Client: What surface does this minibinder cover on its target, a DUF4760 domain-containing protein from Mesorhizobium sp.?

Target: MSEAVAKDSWLGWFLAGMTPGDWVNACLLLVGILTLLWTARSLRLQSKAQDFASFLSLSDRFSTAWRRFRQTSDDDWKRYEFAEILNLIESACHFYNKGALHGVTRDVYGLYLKEVIRDIHKNDFAVTTMKEALSGPDTFFHIRRFARMHDIEGAPHQ

Starting binder: DREEEFIRNGRIILRAFKKEKKKAKSKKEFERAVELATVLLTVLSLKYKNPELSKYFFSKLAKEVKKN

Folding the sequences together gives this model.
Amino acid sequence: MSEAVAKDSWLGWFLAGMTPGDWVNACLLLVGILTLLWTARSLRLQSKAQDFASFLSLSDRFSTAWRRFRQTSDDDWKRYEFAEILNLIESACHFYNKGALHGVTRDVYGLYLKEVIRDIHKNDFAVTTMKEALSGPDTFFHIRRFARMHDIEGAPHQ
Amino acid sequence: DREEEFIRNGRIILRAFKKEKKKAKSKKEFERAVELATVLLTVLSLKYKNPELSKYFFSKLAKEVKKN
């Protein structure tokens, strides 16, 4: 009654008590669960791909704005183009600071933003303009937060 | 330009993968890092459509995977 043989056969009782239709239904349920898990994983990867496609669009806009900034000789146009550059960086820093990014994708954003900020620090006009734009305590909050988080030299900390 | 952006972003993806490879504490974490890096290079390759640079960066990623 409580022998080891009886315990070893409880799985046999469960399986033997199932009709062929019960086996089919159990397999269909298992397949359904695995399909849902596979689909959920696929949707997560697709979402990360879309986030990166958006990042590449932002990267492209930055590259264009930075090229225009370097090529223009008119100080008013340089300030205008640099304002666009700062807004693009602020948007990227905002998305980074939200904490929605993980793994390789988060590192890509972080490394890119560090490189962009380093490029700005190599240009004297950009550094001066950035200091003027960041003179108020509430301007470009997410750039400031990113800089604090990564201890970036030359960037305002608050 | 498009080629310069491909190179910049491709290099950054490889650096990000190397960082995540060092942080991985399990085979599953490593495999997920490989998978995500592959997806990012694929998206990059589709946006800029440069076969030579695509081949270069996918080859570099494959070598980094094999070092583990």
């Amino acid at each position: 009654m409580s022998e080891a043989v009886a315990k070893d056969s409880w799985l046999g009782w469960f399986l033997a008590g199932m009709t062929p239709g019960d086996w089919v239904n159990a397999c269909l349920l298992l397949v359904g669960i695995l399909t849902l898990l596979w689909t959920a994983r696929s949707l997560r990867l697709q979402s990360k791909a879309q986030d990166f496609a958006s990042f590449l669009s932002l990267s492209d806009r930055f590259s264009t704005a930075w090229r225009r900034f370097r090529q223009t000789s008119d100080d008013d146009w340089k300030r205008y183009e640099f304002a666009e550059i700062l807004n693009l960086i602020e948007s990227a820093c905002h998305f980074y600071n939200k904490g929605a990014l993980h793994g390789v994708t988060r590192d890509v954003y972080g490394l890119y933003l560090k490189e962009v900020i380093r490029d700005i620090h190599k240009n004297d006009f950009a550094v001066t303009t950035m200091k003027e734009a960041l003179s108020g305590p509430d301007t470009f909050f997410h750039i400031r937060r990113f800089a604090r988080m990564h201890d970036i030299e030359g960037a305002p900390h608050q | 330009d498009r080629e310069e952006e491909f190179i910049r972003n491709g290099r950054i993806i490889l650096r990000a993968f190397k960082k995540e490879k060092k942080k991985a504490k399990s085979k599953k974490e490593f495999e997920r890092a490989v998978e995500l890096a592959t997806v990012l290079l694929t998206v990059l390759s589709l946006k800029y459509k440069n076969p030579e640079l695509s081949k270069y960066f996918f080859s570099k990623l494959a070598k980094e995977v094999k070092k583990n």

Consultant: It covers a mostly helical surface, where target F52, L56, V104, V108, L111 and Y112 form a hydrophobic patch bordered by charged residues. Binder helices 1 and 2 lie against it. The structures and changes in binding discussed here all come from computer prediction, with no laboratory measurement. Each trial edits the best design so far, the working design, and is compared with it.

Client: What does F6M do in helix 1?

Consultant: It scores below the starting design and is dropped. Neither side chain keeps contact with the target. Binder N9 loses its packing against target L56, so the effect may be indirect.

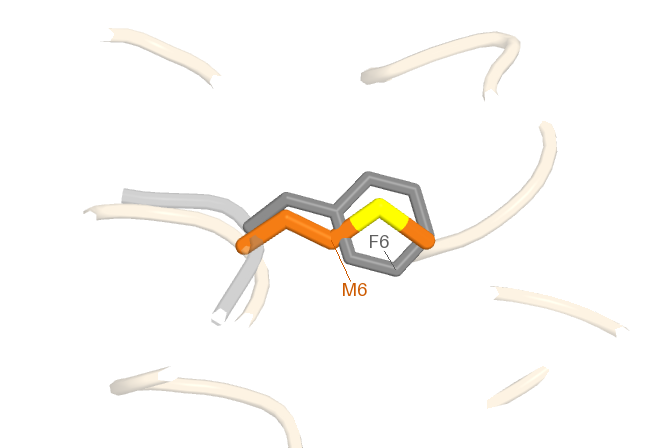
Binder edit F6M, with the old side chain gray and the new one orange; target residues, blue in close-ups, are too distant to appear here. Dashes in these pictures mark polar contacts in a single prediction; a bond that most other predictions lack is treated as absent in the text.

Client: What about K19I in helix 1 with R32E in helix 2?

Consultant: Predicted affinity increases, and both edits enter the working design. I19 still rests against target D107 but gives up the lysine's salt bridge, while position 32 has no lasting contact before or after. The contacts don't explain the gain, and neither edit can be credited alone.

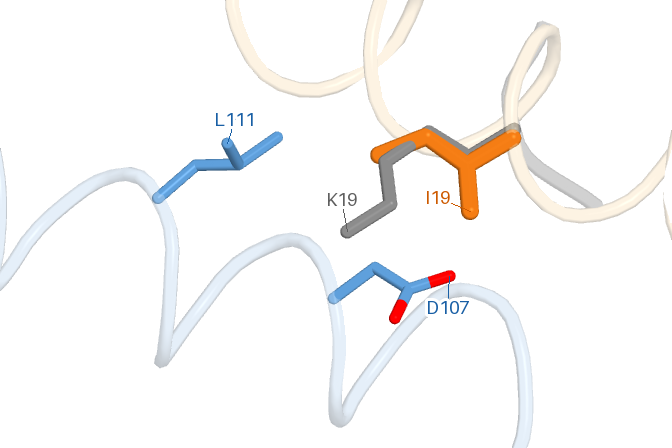
Binder edit K19I beside target D107 and L111.

Client: And E52K, in the binder's helix 3?

Consultant: It scores about level with the working design and is not kept. Neither residue engages the target, which may be why reversing the charge matters so little.

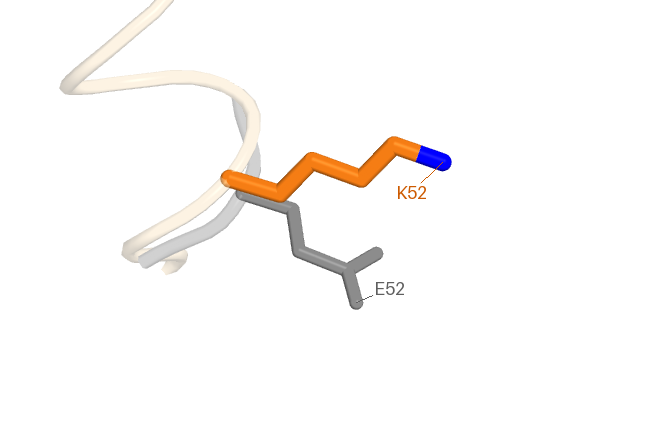
Binder edit E52K, with no target residue near enough to draw.

Client: How do E5Y in helix 1 and K47M in helix 2 fare?

Consultant: The pair is expected to hurt, so it is dropped. Y5 touches target S63 but lacks the glutamate's hydrogen bonds to target S59 and S63. M47 stays against target L56 but cannot make the lysine's salt bridge to target D60. Either loss of polar contact could be responsible.

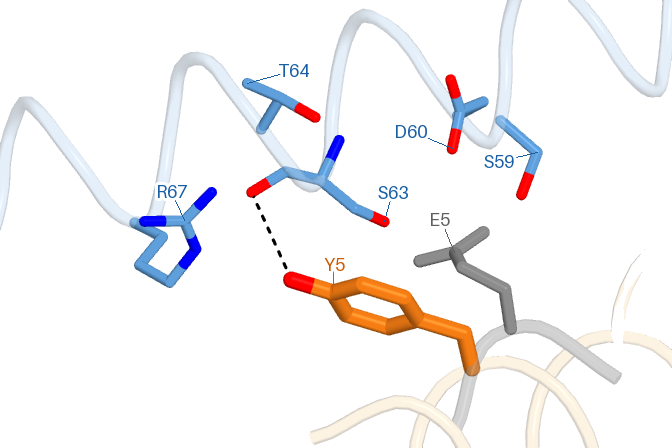
Binder edit E5Y near target S59, D60, S63 and R67.

Client: What happens with R11Q in helix 1?

Consultant: Predicted affinity decreases, and R11 stays. The arginine forms a salt bridge with target E115, whereas the shorter, neutral glutamine finds no stable partner. Binder E5 also stops packing against target S63, so the cost may extend beyond the bridge.

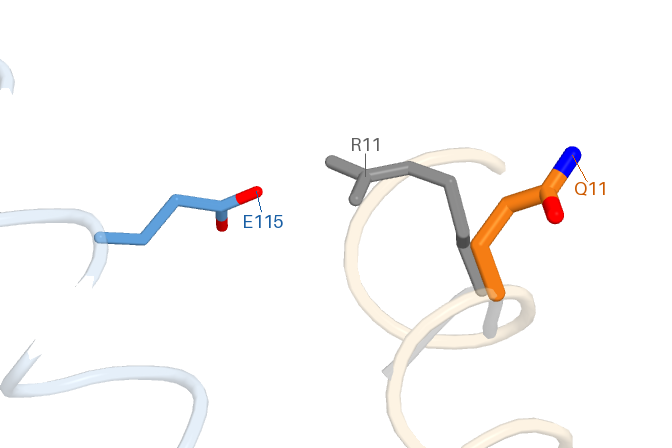
Binder edit R11Q beside target E115.

Client: And N9L, on the same helix?

Consultant: It scores far above the working design and is carried forward. The asparagine only grazes target F55, L56, S59 and Y112, while leucine settles against the rings of F55 and Y112. A nonpolar side chain probably suits this aromatic patch better than an amide, which is costly to remove from water. The gain comes even though binder E5 loses its hydrogen bond to target S59.

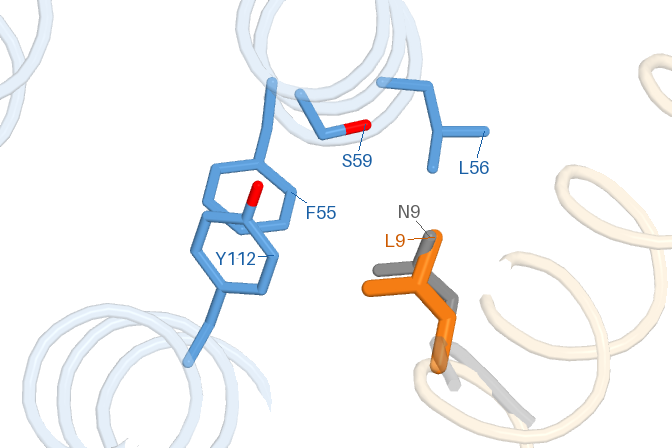
Binder edit N9L among target F55, L56, S59 and Y112.

Client: What about I12R, R15E and F17Y in helix 1, with L36F in helix 2?

Consultant: This variant is expected to be a far weaker binder and is dropped. It cannot be placed reliably on the target, so its contacts are unknown. In the working design, I12 nestles among target V108, L111, Y112 and E115, R15 leans on target L111, F17 skims target V104, and L36 meets target K48 and V104. Putting a charge into the largely hydrophobic site of I12 is one plausible cause, but no edit is isolated.

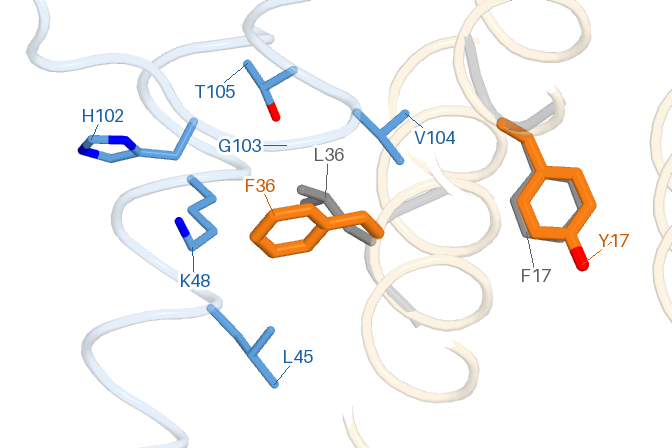
Binder edits L36F and F17Y, overlaid on the earlier design's pose, near target L45, K48, V104 and T105.

Client: Does K55A in helix 3 change anything?

Consultant: Predicted affinity is essentially unchanged, so K55 stays. Neither lysine nor alanine holds a contact with the target there.

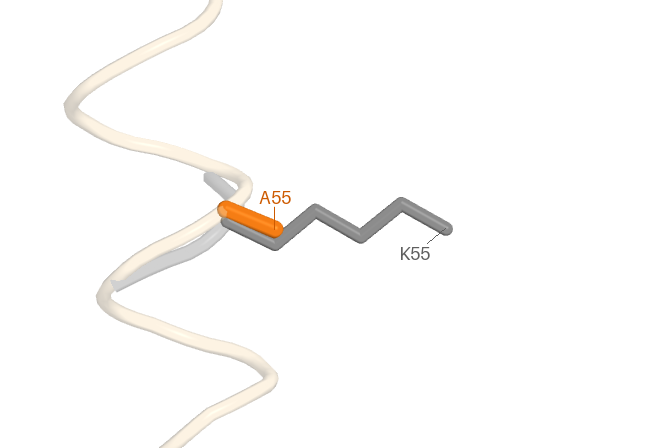
Binder edit K55A, with no target residue within drawing range.

Client: What comes of E5D and L36E, together with Y56M and K63E in helix 3?

Consultant: They are predicted to stabilize the complex, and all four join the working design. E36 keeps the leucine's packing against target K48 and V104. It adds a salt bridge to K48 and hydrogen bonds to target T105 and the backbone of V104 and T105, suggesting a site well suited to a carboxylate. D5 retains a hydrogen bond to target S63 and pairs with target R67, though it sits near the negative target D60.

Binder positions 56 and 63 remain off the interface. Elsewhere, binder L44 gains packing against target F52, and binder K47 against target D60. The credit belongs to the set.

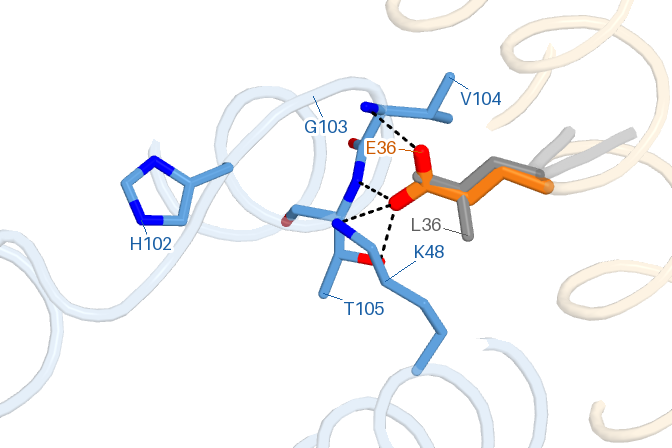
Binder edit L36E beside target K48 and the stretch from H102 to T105.

Client: How does R11Y compare?

Consultant: It scores about the same and is not adopted. Tyrosine loses the salt bridge to target E115 and makes no lasting replacement. Glutamine loses it too and scores lower in an earlier design, so the bridge seems dispensable here, and the contacts leave the difference unexplained.

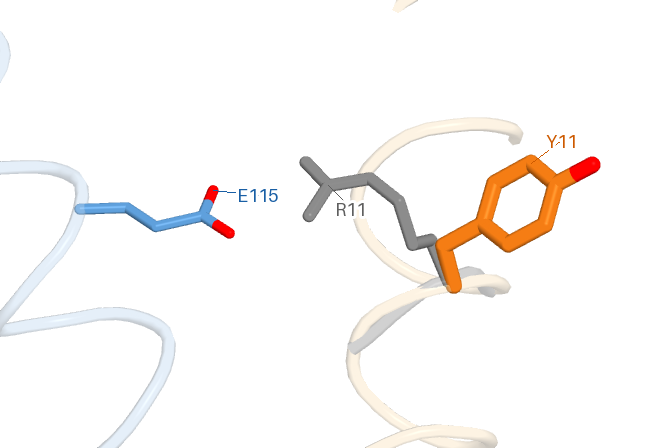
Binder edit R11Y beside target E115.

Client: What about E36R with A37N in helix 2?

Consultant: Predicted affinity decreases sharply, and neither is kept. R36 still touches target V104, but the salt bridge to target K48 and the hydrogen bonds disappear. Position 37 only brushes V104 either way. Packing shifts elsewhere, with gains for binder R8 and L9 and losses for binder E20 and V39. A positive charge probably suits the site beside K48 poorly, although asparagine could also weaken the helix.

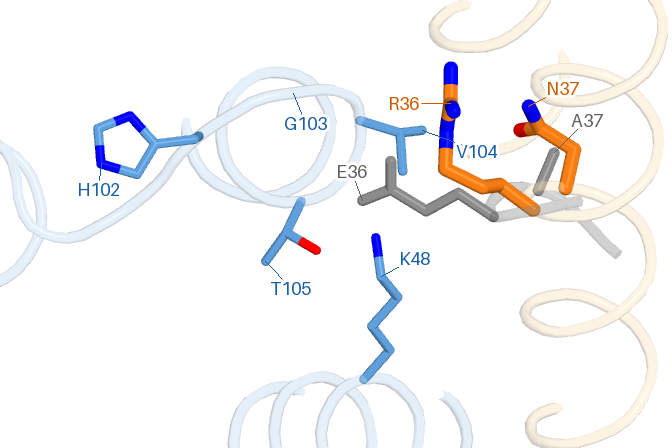
Binder edits E36R and A37N near target K48, V104 and T105.

Client: And I12Y with Y48K, the latter in helix 2?

Consultant: These are predicted to destabilize the complex and are dropped. Y12 reaches target L111 and Y112 but loses the isoleucine's contact with target V108 and E115. Binder D5 loses its links to target S63 and R67, and binder R8 its bridge to target D119. The bulky ring may nudge helix 1 out of place. A new salt bridge from binder K48 to target D60 apparently fails to compensate.

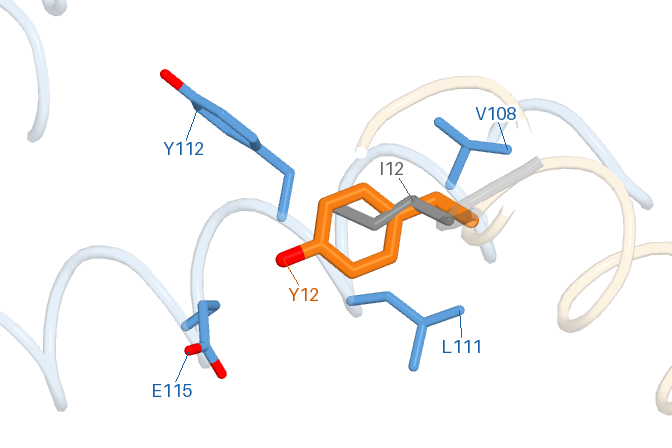
Binder edit I12Y among target V108, L111, Y112 and E115.

Client: What do R11Q, I12S, R15K and E36S do together?

Consultant: They score below the working design, which stands. Q11 and K15 lack the arginines' salt bridges to target E115, and the small S12 hardly reaches target V108 and L111. S36 hydrogen-bonds to target K48, but without the glutamate's charge pairing or backbone bonds. Other contacts shift both ways, so several losses may share the blame.

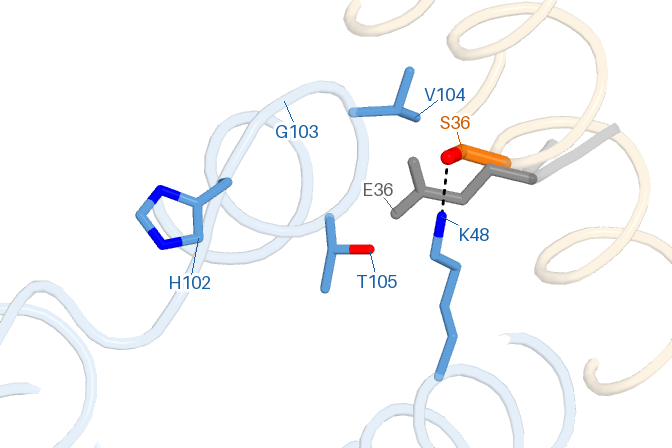
Binder edit E36S near target K48, V104 and T105.

Client: What is the outcome for E20A in helix 1?

Consultant: It is expected neither to help nor to hurt, and E20 stays. The glutamate lies against target G103, V104 and D107, while alanine just grazes V104. Lost packing may be offset by relief from repulsion with D107.

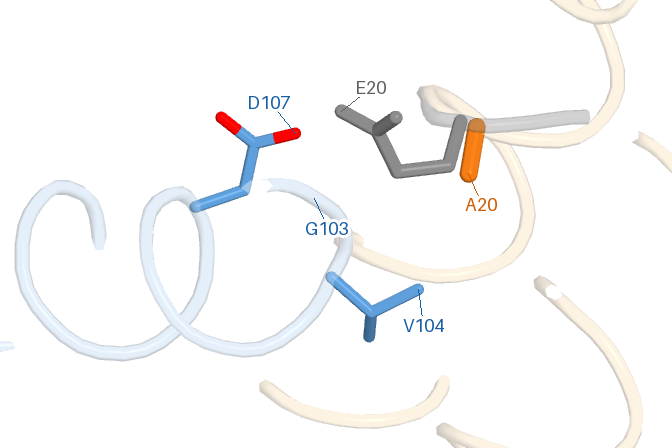
Binder edit E20A beside target G103, V104 and D107.

Client: And I19K, which restores the starting residue?

Consultant: Predicted affinity holds steady, so I19 remains. By now the isoleucine only skims target D107 and L111, and lysine recovers packing and a salt bridge with D107. That bridge seems worth little, perhaps because water competes for both charges.

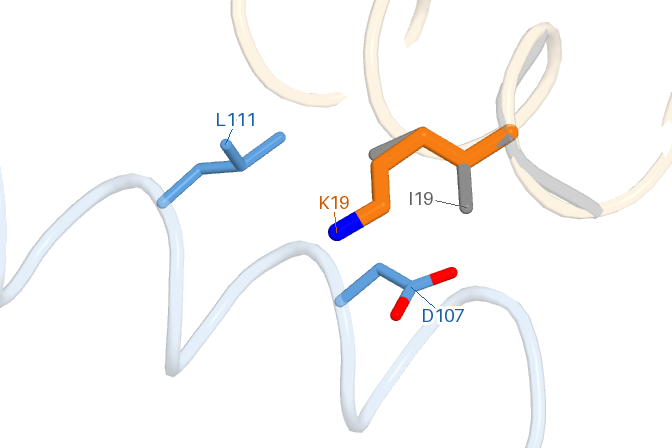
Binder edit I19K beside target D107 and L111.

Client: How about R8L and I12Y in helix 1, with E35S and L40M in helix 2?

Consultant: The set is expected to hurt badly and is discarded. L8 loses the arginine's salt bridges to target E115 and D119, and S35 loses the glutamate's bridge to target R41. M40 keeps the leucine's partners, target F52, V104 and T105. As in the other I12Y trial, Y12 misses target V108, and binder D5 loses its bonds to target S63 and R67. That repetition suggests tyrosine fits poorly, though its share of the drop is unknown.

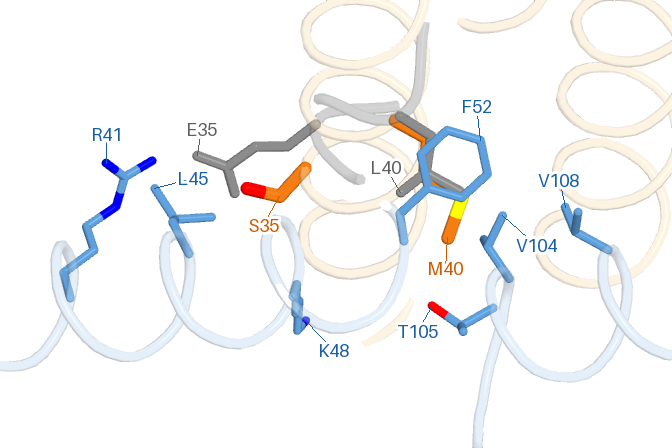
Binder edits L40M and E35S near target R41, L45, F52, V104 and T105.

Client: What happens with R15A and I19R?

Consultant: The pair scores on a par with the working design and is not kept. A15 gives up the salt bridge to target E115 and most contact with target L111. R19 lies against target D107 and L111, though close to the positive target K114, and binder K23 gains a bridge to D107. The gains and losses may cancel.

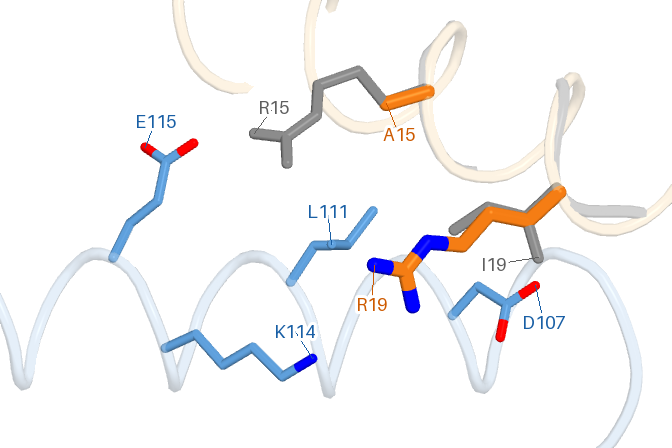
Binder edits I19R and R15A near target D107, L111, K114 and E115.

Client: And K47I?

Consultant: There is little predicted change, so K47 stays. Lysine rests on target L56 and D60, and isoleucine on target A53 and L56, while binder L9 also picks up L56. It looks like an even trade.

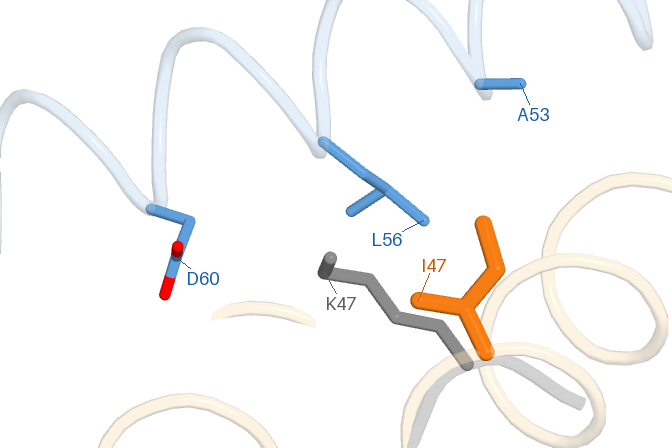
Binder edit K47I beside target A53, L56 and D60.

Client: Which design is best overall?

Consultant: The one carrying E5D, N9L, K19I, R32E, L36E, Y56M and K63E. It scores far above the start, and its interface is predicted with confidence.

Final binder: DREEDFIRLGRIILRAFKIEKKKAKSKKEFEEAVEEATVLLTVLSLKYKNPELSKMFFSKLAEEVKKN

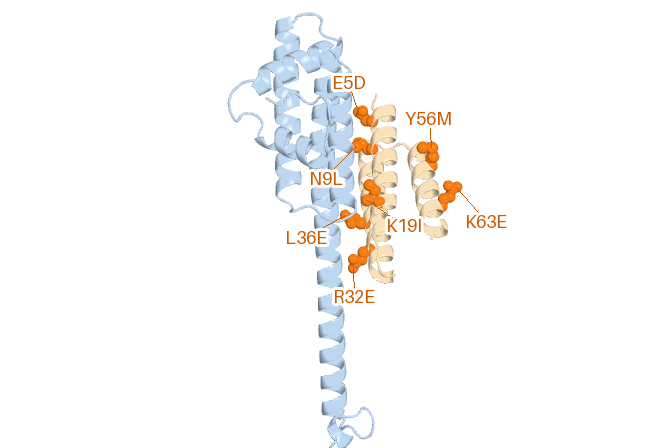
The final complex, with the target pale blue, the binder pale orange and side chains that differ from the start as orange spheres.

Client: So what does this target want from a binder?

Consultant: The predictions favor a hydrophobic center with matched charges around it. The clearest single gain is leucine at binder position 9, against target F55 and Y112. Binder I12 covers target V108, L111 and Y112, while binder I13, L40, V43 and L44 gather around target F52.

At the edges, they favor glutamate at binder position 36, facing target K48 and the backbone of V104 and T105, although that evidence comes from combined edits. The best design also pairs binder D5 with target R67, binder E35 with target R41, and binder R8 with target E115 and D119. Binder positions 19, 20 and 47 each tolerate a single substitution, as do 52 and 55 in helix 3, and an added salt bridge does not necessarily raise predicted affinity.

The predictions argue against F6M and R11Q, and against the combinations that put arginine, tyrosine or serine at binder position 12, or arginine, phenylalanine or serine at binder position 36.